# Nanobody design against the Strigamia maritima MD-2-related lipid-recognition domain-containing protein

Target sequence: MASKTFSFFALAIIAVFIHSGHADLQYTDCGSKTGTLEKVDMIPPCVTEVCTLPSGQNVTIKLTFKSNEVAKSVTAVVHGLIGGLPFPFPLPNPNACQDSGLTCPLQASTEYQYHEELPILSSYPKLAVTIKYELVDENKEDIVCVEIPSQIK

Starting nanobody (VHH), numbered sequentially along the chain: QVQLQESGGGLVQPGGSLRLSCAASGDTKNVLYFGWYRQAPGHQRELVAVKITGFAPIYTESVKGRFTISRDNARKMVYLQMNSLKPEDTAVYYCNALKQIEREDYLTNQHYWGQGTQVTVSS

Modelled complex:
């Protein structure tokens, strides 16, 4: 039986990422350019490799990162990758400089903790989706880019 | 298993219009979207348009404003209205469906393809 469940997969492997996350949240850096992504958290927490996004509710996304640049403004852009295609997931507040834990302008060599609510509209079908979450600067360059394998249930 | 049958391709002069149709049959439960792709000789298959319920359609940039995807869920049909056709639109057009597969703990996706219909834009 190869069912070491992903939520408990290989304690030895999980220990590698206790500090990058105690949960089984799996993510990929999709092109962070002017920042270094340090930690990704979600509320409610991911307990498997594929995060569950509950239909009709908000999910809180938290990104901890170090900015390697002075950034005058920061915009959050979210897409759901469905079959590899990027469908927009609108944020109520795409301005990360307001009410998202950031103080703009961002300073170089400085750590920040970003948070925001991502609405999972009840009109969205139940499907496999990878959440692509970008924080972009005033030049439309990615400060951080993260992809989180997920499902809407 | 979803079967897709395209129709409506043909030869048309530049500036002309065509409407492609795709009929879906078989087990279409949990089909999340239909889309159109195209493949010109010597090129990779590329996205043209896709529509999924709850989201705005996506178009490749070269066809935006000229092509319109639509679907009729009751008839299990998807359409591509192609206006202001250009020679670079010449390709085999494929209907595509994405069907969701429910697993115990997660969802996965399966693509299905039609056989294709030729669109040729030349004088």

All structures and outcomes here came from computational prediction, and none was verified in the laboratory.

## p.Leu98Tyr

The first mutant replaced Leu98 in the nanobody's CDR3 with a larger, aromatic tyrosine. The starting design, which served as the reference, had no reliable placement on the target, so Leu98 had no known partners. The swap was expected to leave affinity about the same. The mutant could not be placed reliably either, and the reference was kept.

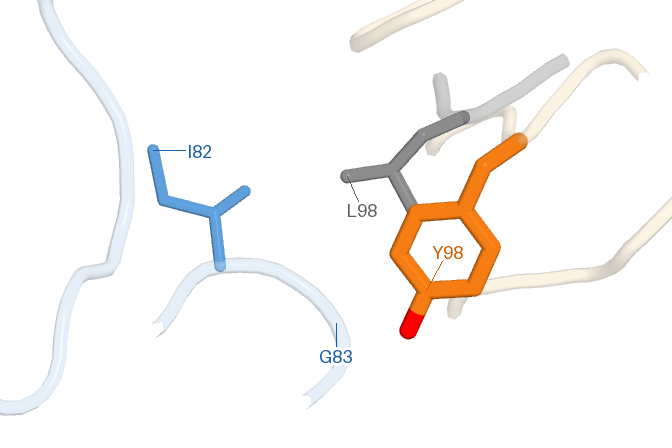
The p.Leu98Tyr swap near target Ile82 and Gly83, with the old side chain in gray, the new one in orange and target residues in blue. Dashes in these pictures mark polar contacts in a single prediction; the discussion ignores those that don't recur across predictions.

## p.Ala56Gln

In CDR2, Ala56, which had no assignable contacts, became a longer, polar glutamine. Predicted binding was essentially unchanged. The position of the nanobody on the target remained uncertain, and the swap was dropped.

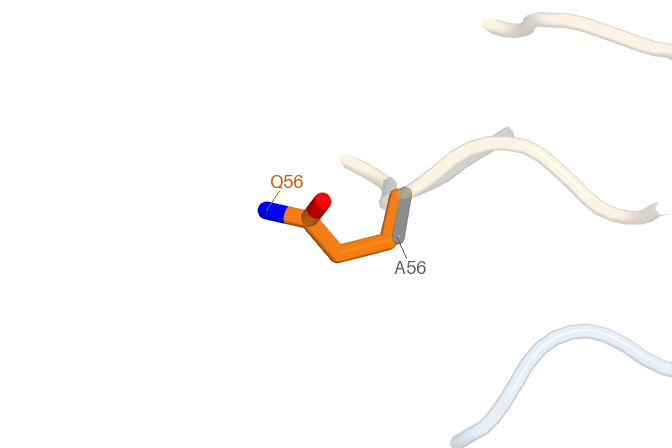
The p.Ala56Gln swap, with no target residue near enough to be drawn.

## p.Leu32Ile, p.Ile58Asp and p.Asp105Ala

This mutant shifted the side-chain branch at CDR1 position 32, added a negative charge at CDR2 position 58 and removed one at CDR3 position 105. None of the old residues had established partners. The combination was predicted to bind worse and was discarded. With no trustworthy complex before or after, the loss could not be traced to a contact or to any one swap.

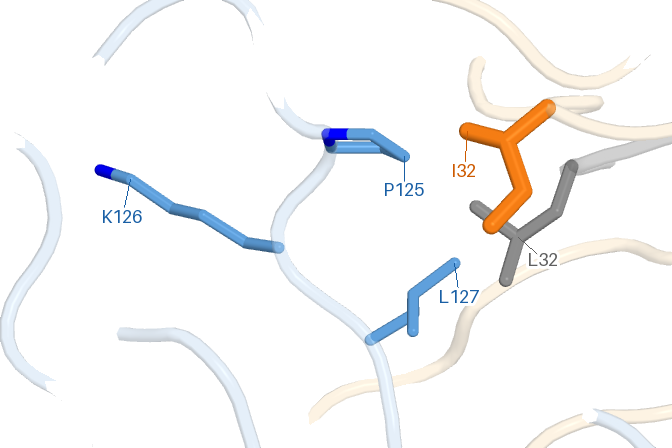
The p.Leu32Ile swap beside target Pro125, Lys126 and Leu127.

## p.Leu107Tyr

Tyrosine was next tried in place of CDR3 Leu107, whose partners were likewise unknown. The expected effect on affinity was negligible. The added ring did not settle the nanobody into a defined orientation, so the starting design remained the reference.

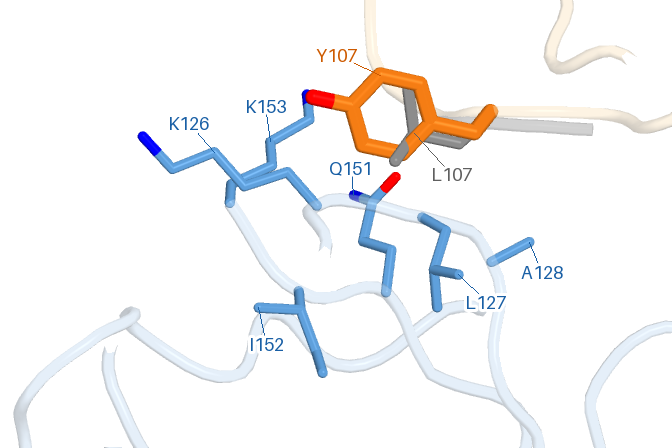
The p.Leu107Tyr swap among target Lys126, Leu127, Ala128, Gln151, Ile152 and Lys153.

## p.Leu32Met

Leu32 in CDR1, still without defined contacts, was exchanged for methionine, which is also hydrophobic but unbranched. The mutant was predicted to bind about as well as the reference. Its placement stayed unresolved, and leucine was retained.

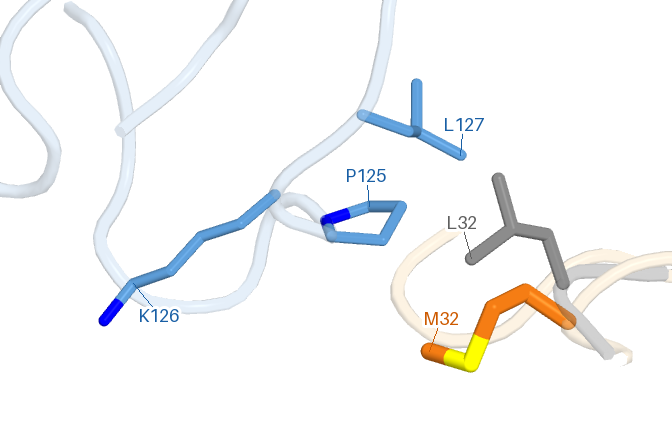
The p.Leu32Met swap beside target Pro125, Lys126 and Leu127.

## p.Ile52Met

Methionine then replaced Ile52 in CDR2, another residue with no assignable partners. This swap was predicted to stabilize the complex, and the mutant became the reference.

A credible binding mode now emerged, with Met52 resting against target Ile82, Phe87 and Leu127. These side chains form a hydrophobic patch, and flexible methionine may have fitted it more easily than isoleucine, which branches close to the backbone.

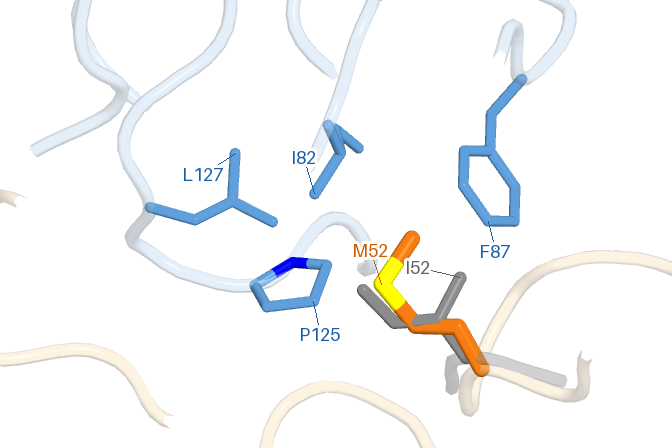
The p.Ile52Met swap with target Ile82, Phe87, Pro125 and Leu127.

## p.Leu32Thr, p.Tyr33Asn and p.Thr108Ala

All three swaps shortened side chains. In the reference, CDR1 Leu32 lay against target Leu127, its neighbor Tyr33 covered target Ile82, Leu85 and Phe87, and CDR3 Thr108 only grazed target Ala128. Together the swaps were expected to reduce affinity, and they were not kept.

Thr32 still reached Leu127, but Asn33 held only Phe87, and Ala108 had no consistent partner. Binder Gln100 also lost its hydrogen bond to the backbone of target Lys126. New contacts from binder Met52 to target Pro125 and binder Ile58 to target Pro86 apparently did not compensate. Putting small polar residues over a hydrophobic patch was a plausible cause, although no swap was tested separately.

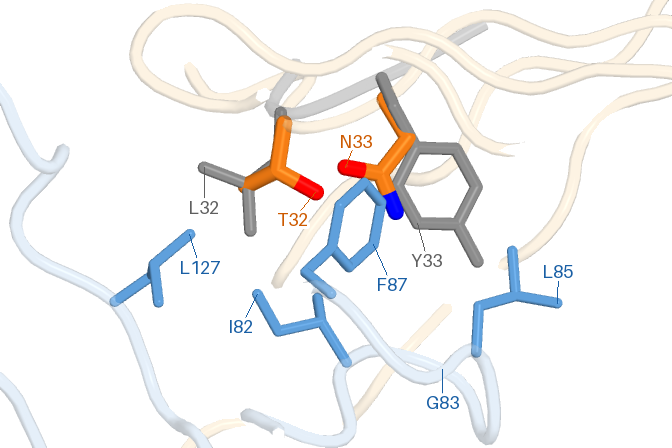
The p.Tyr33Asn and p.Leu32Thr swaps with target Ile82, Gly83, Leu85, Phe87 and Leu127.

## p.Phe55Trp

Phe55 in CDR2 sat among the target's aromatic Phe87, Phe89 and Tyr124. With tryptophan in its place, the nanobody was predicted to bind better, and this mutant took over as the reference.

Trp55 kept those partners, added target Pro88 and formed a hydrogen bond to that proline's backbone. Binder Met52 also reached target Pro125, and binder Leu107 met target Lys126. The indole ring probably suited this site because it offers both a broader face and an NH donor, which phenylalanine lacks.

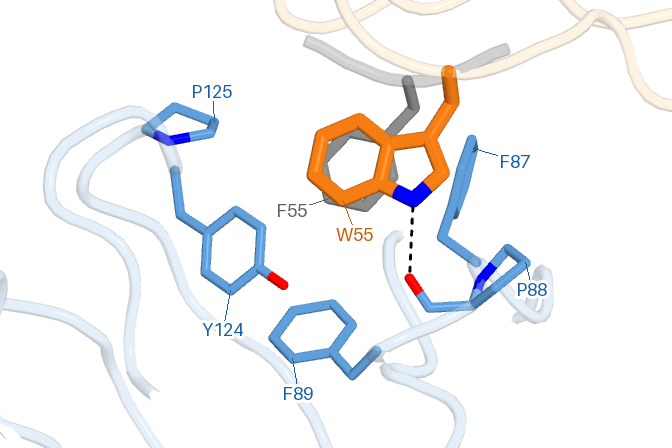
The p.Phe55Trp swap with target Phe87, Pro88, Phe89, Tyr124 and Pro125.

## p.Trp55Val

Trp55, which spanned target Phe87, Pro88, Phe89 and Tyr124 and bonded to the Pro88 backbone, was cut down to valine. Little change in affinity was expected, and tryptophan stayed.

Val55 touched only Phe87, and the Met52 contact with Pro125 and the Leu107 contact with Lys126 disappeared. However, binder Tyr33 gained a hydrogen bond to the backbone of target Ile82, while binder His111 settled against target Gly83 and bonded to its backbone. These gains elsewhere may have offset the missing ring.

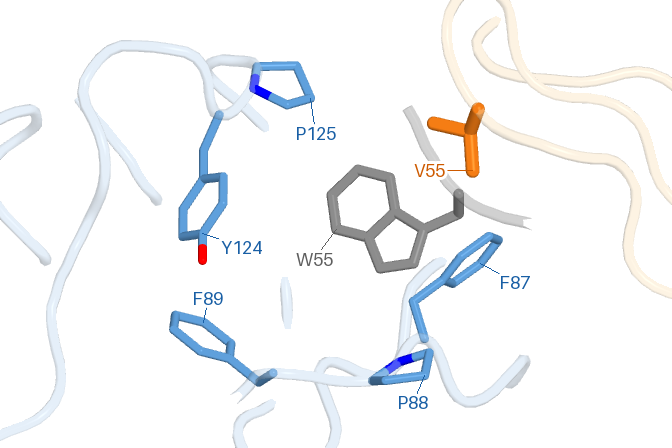
The p.Trp55Val swap with target Phe87, Pro88, Phe89, Tyr124 and Pro125.

## p.Trp55Ile

The same Trp55, with its aromatic partners and its bond to target Pro88, was changed to isoleucine. The prediction was a destabilized complex, so the reference stood.

Ile55 merely brushed target Phe87, and binder Leu107 lost target Lys126. Unlike the valine mutant, this one gained nothing elsewhere, which might explain the difference. The contacts did not show why two such similar side chains led to different arrangements.

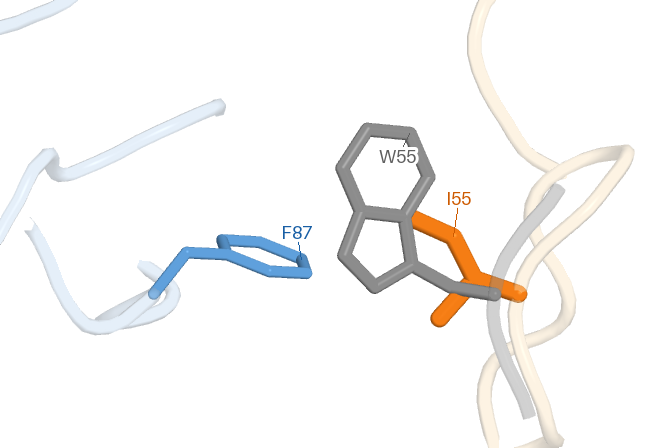
The p.Trp55Ile swap near target Phe87, with the old binder superimposed on the new pose.

## p.Ile58Lys

Ile58 in CDR2 leaned on target Phe87 and was replaced by lysine. The swap was expected to enhance affinity and was carried forward in a new reference.

Lys58 kept Phe87, lay along target Pro86 and hydrogen-bonded to the Pro86 backbone. Binder His111 also gained a bond to the backbone of target Gly83. Lysine's hydrocarbon stem probably preserved the nonpolar contact while its amino group reached an exposed carbonyl. Aspartate, tried here earlier, cannot normally donate such a bond, though that mutant had other swaps and no reliable placement.

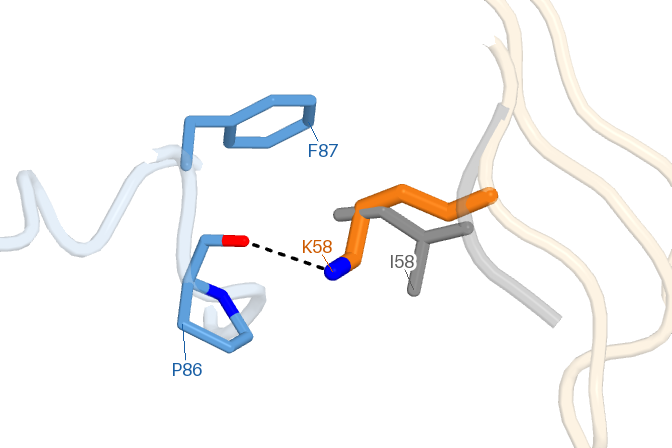
The p.Ile58Lys swap with target Pro86 and Phe87.

## p.Leu32Ile

This swap was now tested alone, with CDR1 Leu32 touching target Pro125 and Leu127. The mutant was predicted to bind neither better nor worse, and it was not adopted.

Ile32 retained only Leu127. Binder Met52 lost target Pro125 and binder Leu107 lost target Lys126, while binder His111 came to rest on target Gly83. The position seemed to tolerate either isomer, perhaps because both could cover Leu127.

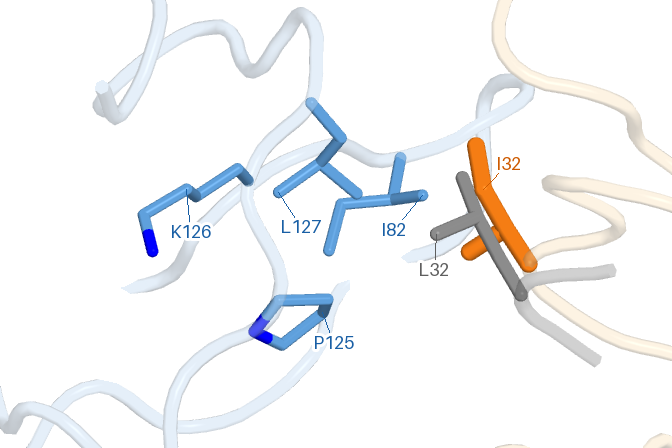
The p.Leu32Ile swap with target Ile82, Pro125, Lys126 and Leu127.

## p.Met52Leu, p.Leu107Tyr and p.Asn109Gln

Before these swaps, CDR2 Met52 contacted target Ile82, Phe87 and Pro125. In CDR3, Leu107 lay against target Lys126, Leu127 and Lys153, with its backbone bonded to target Gln151, while Asn109 touched target Ala128 and bonded to its backbone. The combined mutant was predicted to stabilize the complex, and all three swaps entered the reference.

Leu52 held Ile82 and Phe87 but released Pro125. Tyr107 kept leucine's interactions and extended over Ala128 and Gln151, and the longer Gln109 added a hydrogen bond to the backbone of target Gly83. Binder Trp55 reached Ile82, and binder Gln100 gained contact with Leu127 and a bond to the Ala128 backbone. Meanwhile, binder Leu32 lost Pro125, and binder Tyr33 lost Ile82 and Phe87.

A more extensive CDR3 interface may have outweighed the CDR1 losses, but no single swap could be credited. The earlier test of p.Leu107Tyr alone had shown no benefit, in a background that lacked a defined binding mode.

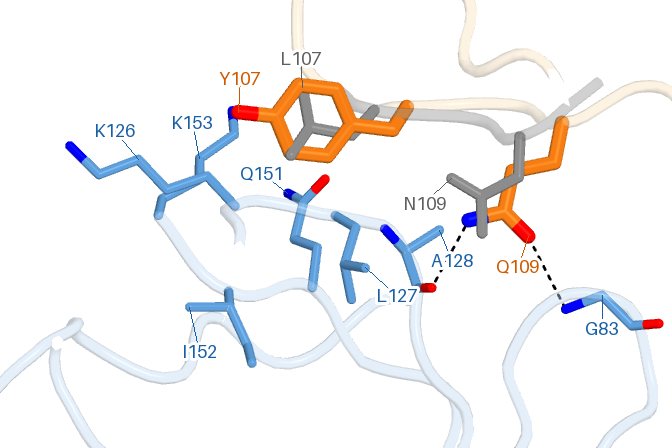
The p.Leu107Tyr and p.Asn109Gln swaps with target Gly83, Lys126, Leu127, Ala128, Gln151, Ile152 and Lys153.

## p.Asp105Leu

Asp105 in CDR3 used its backbone to hydrogen-bond with target Gln151 and Lys153. Replacing it with uncharged leucine had no appreciable effect on predicted affinity, and aspartate was kept. Leu105 made the same bonds, suggesting that the main chain mattered more here than the side chain or its charge.

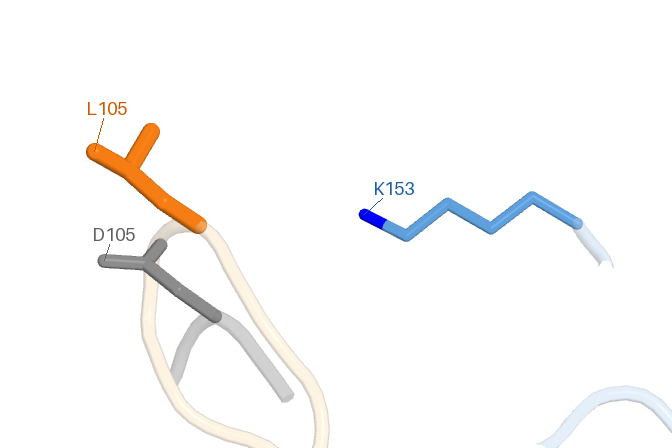
The p.Asp105Leu swap beside target Lys153.

## p.Trp55Ile in the Leu52 background

In the current reference, Trp55 contacted target Ile82, Phe87, Pro88, Phe89, Tyr124 and Pro125 and still bonded to the Pro88 backbone. Isoleucine was again expected to reduce affinity, and the swap was rejected.

Ile55 made no lasting contact with the target. Binder Leu52 lost Ile82 and Phe87, and binder Tyr107 no longer rested on target Gln151, although binder Tyr33 regained Ile82. The spread of these losses suggested that the indole helped seat other residues as well.

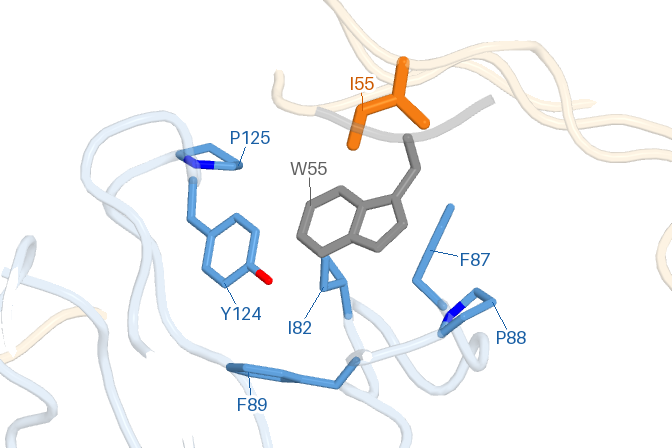
The p.Trp55Ile swap with target Ile82, Phe87, Pro88, Phe89, Tyr124 and Pro125.

## The resulting design

The best design carried p.Ile52Leu (by way of methionine), p.Phe55Trp, p.Ile58Lys, p.Leu107Tyr and p.Asn109Gln. It was predicted to bind far better than the starting nanobody, and its interface was modelled with confidence.

Its sequence was: QVQLQESGGGLVQPGGSLRLSCAASGDTKNVLYFGWYRQAPGHQRELVAVKLTGWAPKYTESVKGRFTISRDNARKMVYLQMNSLKPEDTAVYYCNALKQIEREDYYTQQHYWGQGTQVTVSS

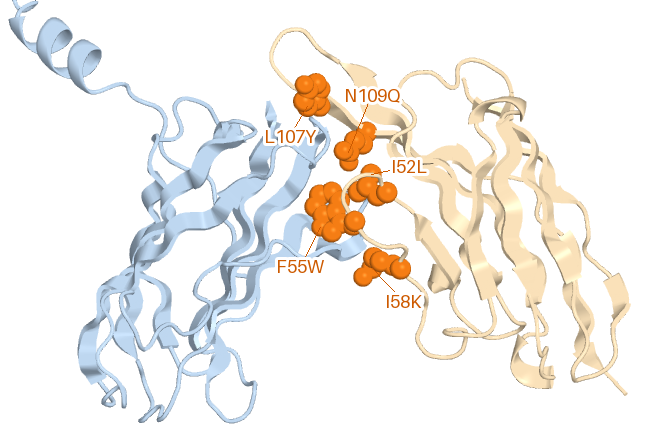
The whole complex, with the target in pale blue, the binder in pale orange and side chains that differ from the start as orange spheres.

## What the predictions favored

The predictions favored hydrophobic cover for the target surface around Ile82, Leu85, Phe87 and Leu127, combined with hydrogen bonds to the nearby backbone. In CDR2, methionine or leucine at position 52 fitted Ile82 and Phe87. Tryptophan at 55 covered the aromatic and proline residues around Phe89 and Tyr124, and lysine at 58 joined contact with Phe87 to a bond to Pro86. Binder Leu32 met target Leu127, and Val50 and framework Leu47 met target Leu85, although those last two binder positions were never varied.

In CDR3, the favored design placed Tyr107 across target Lys126 to Ala128, Gln151 and Lys153, and Leu98 against target Ile82 and Gly83. The polar Gln100, Gln109 and His111 between them bonded to the backbone of target Gly83, Lys126 and Ala128. Position 105 contributed through its main chain and accepted either aspartate or leucine.

The clearest thing to avoid was isoleucine at 55, which was predicted to bind worse in both backgrounds, while valine there only broke even. Small polar residues at 32 and 33 and aspartate at 58 also warranted caution, though they were tested only alongside other swaps.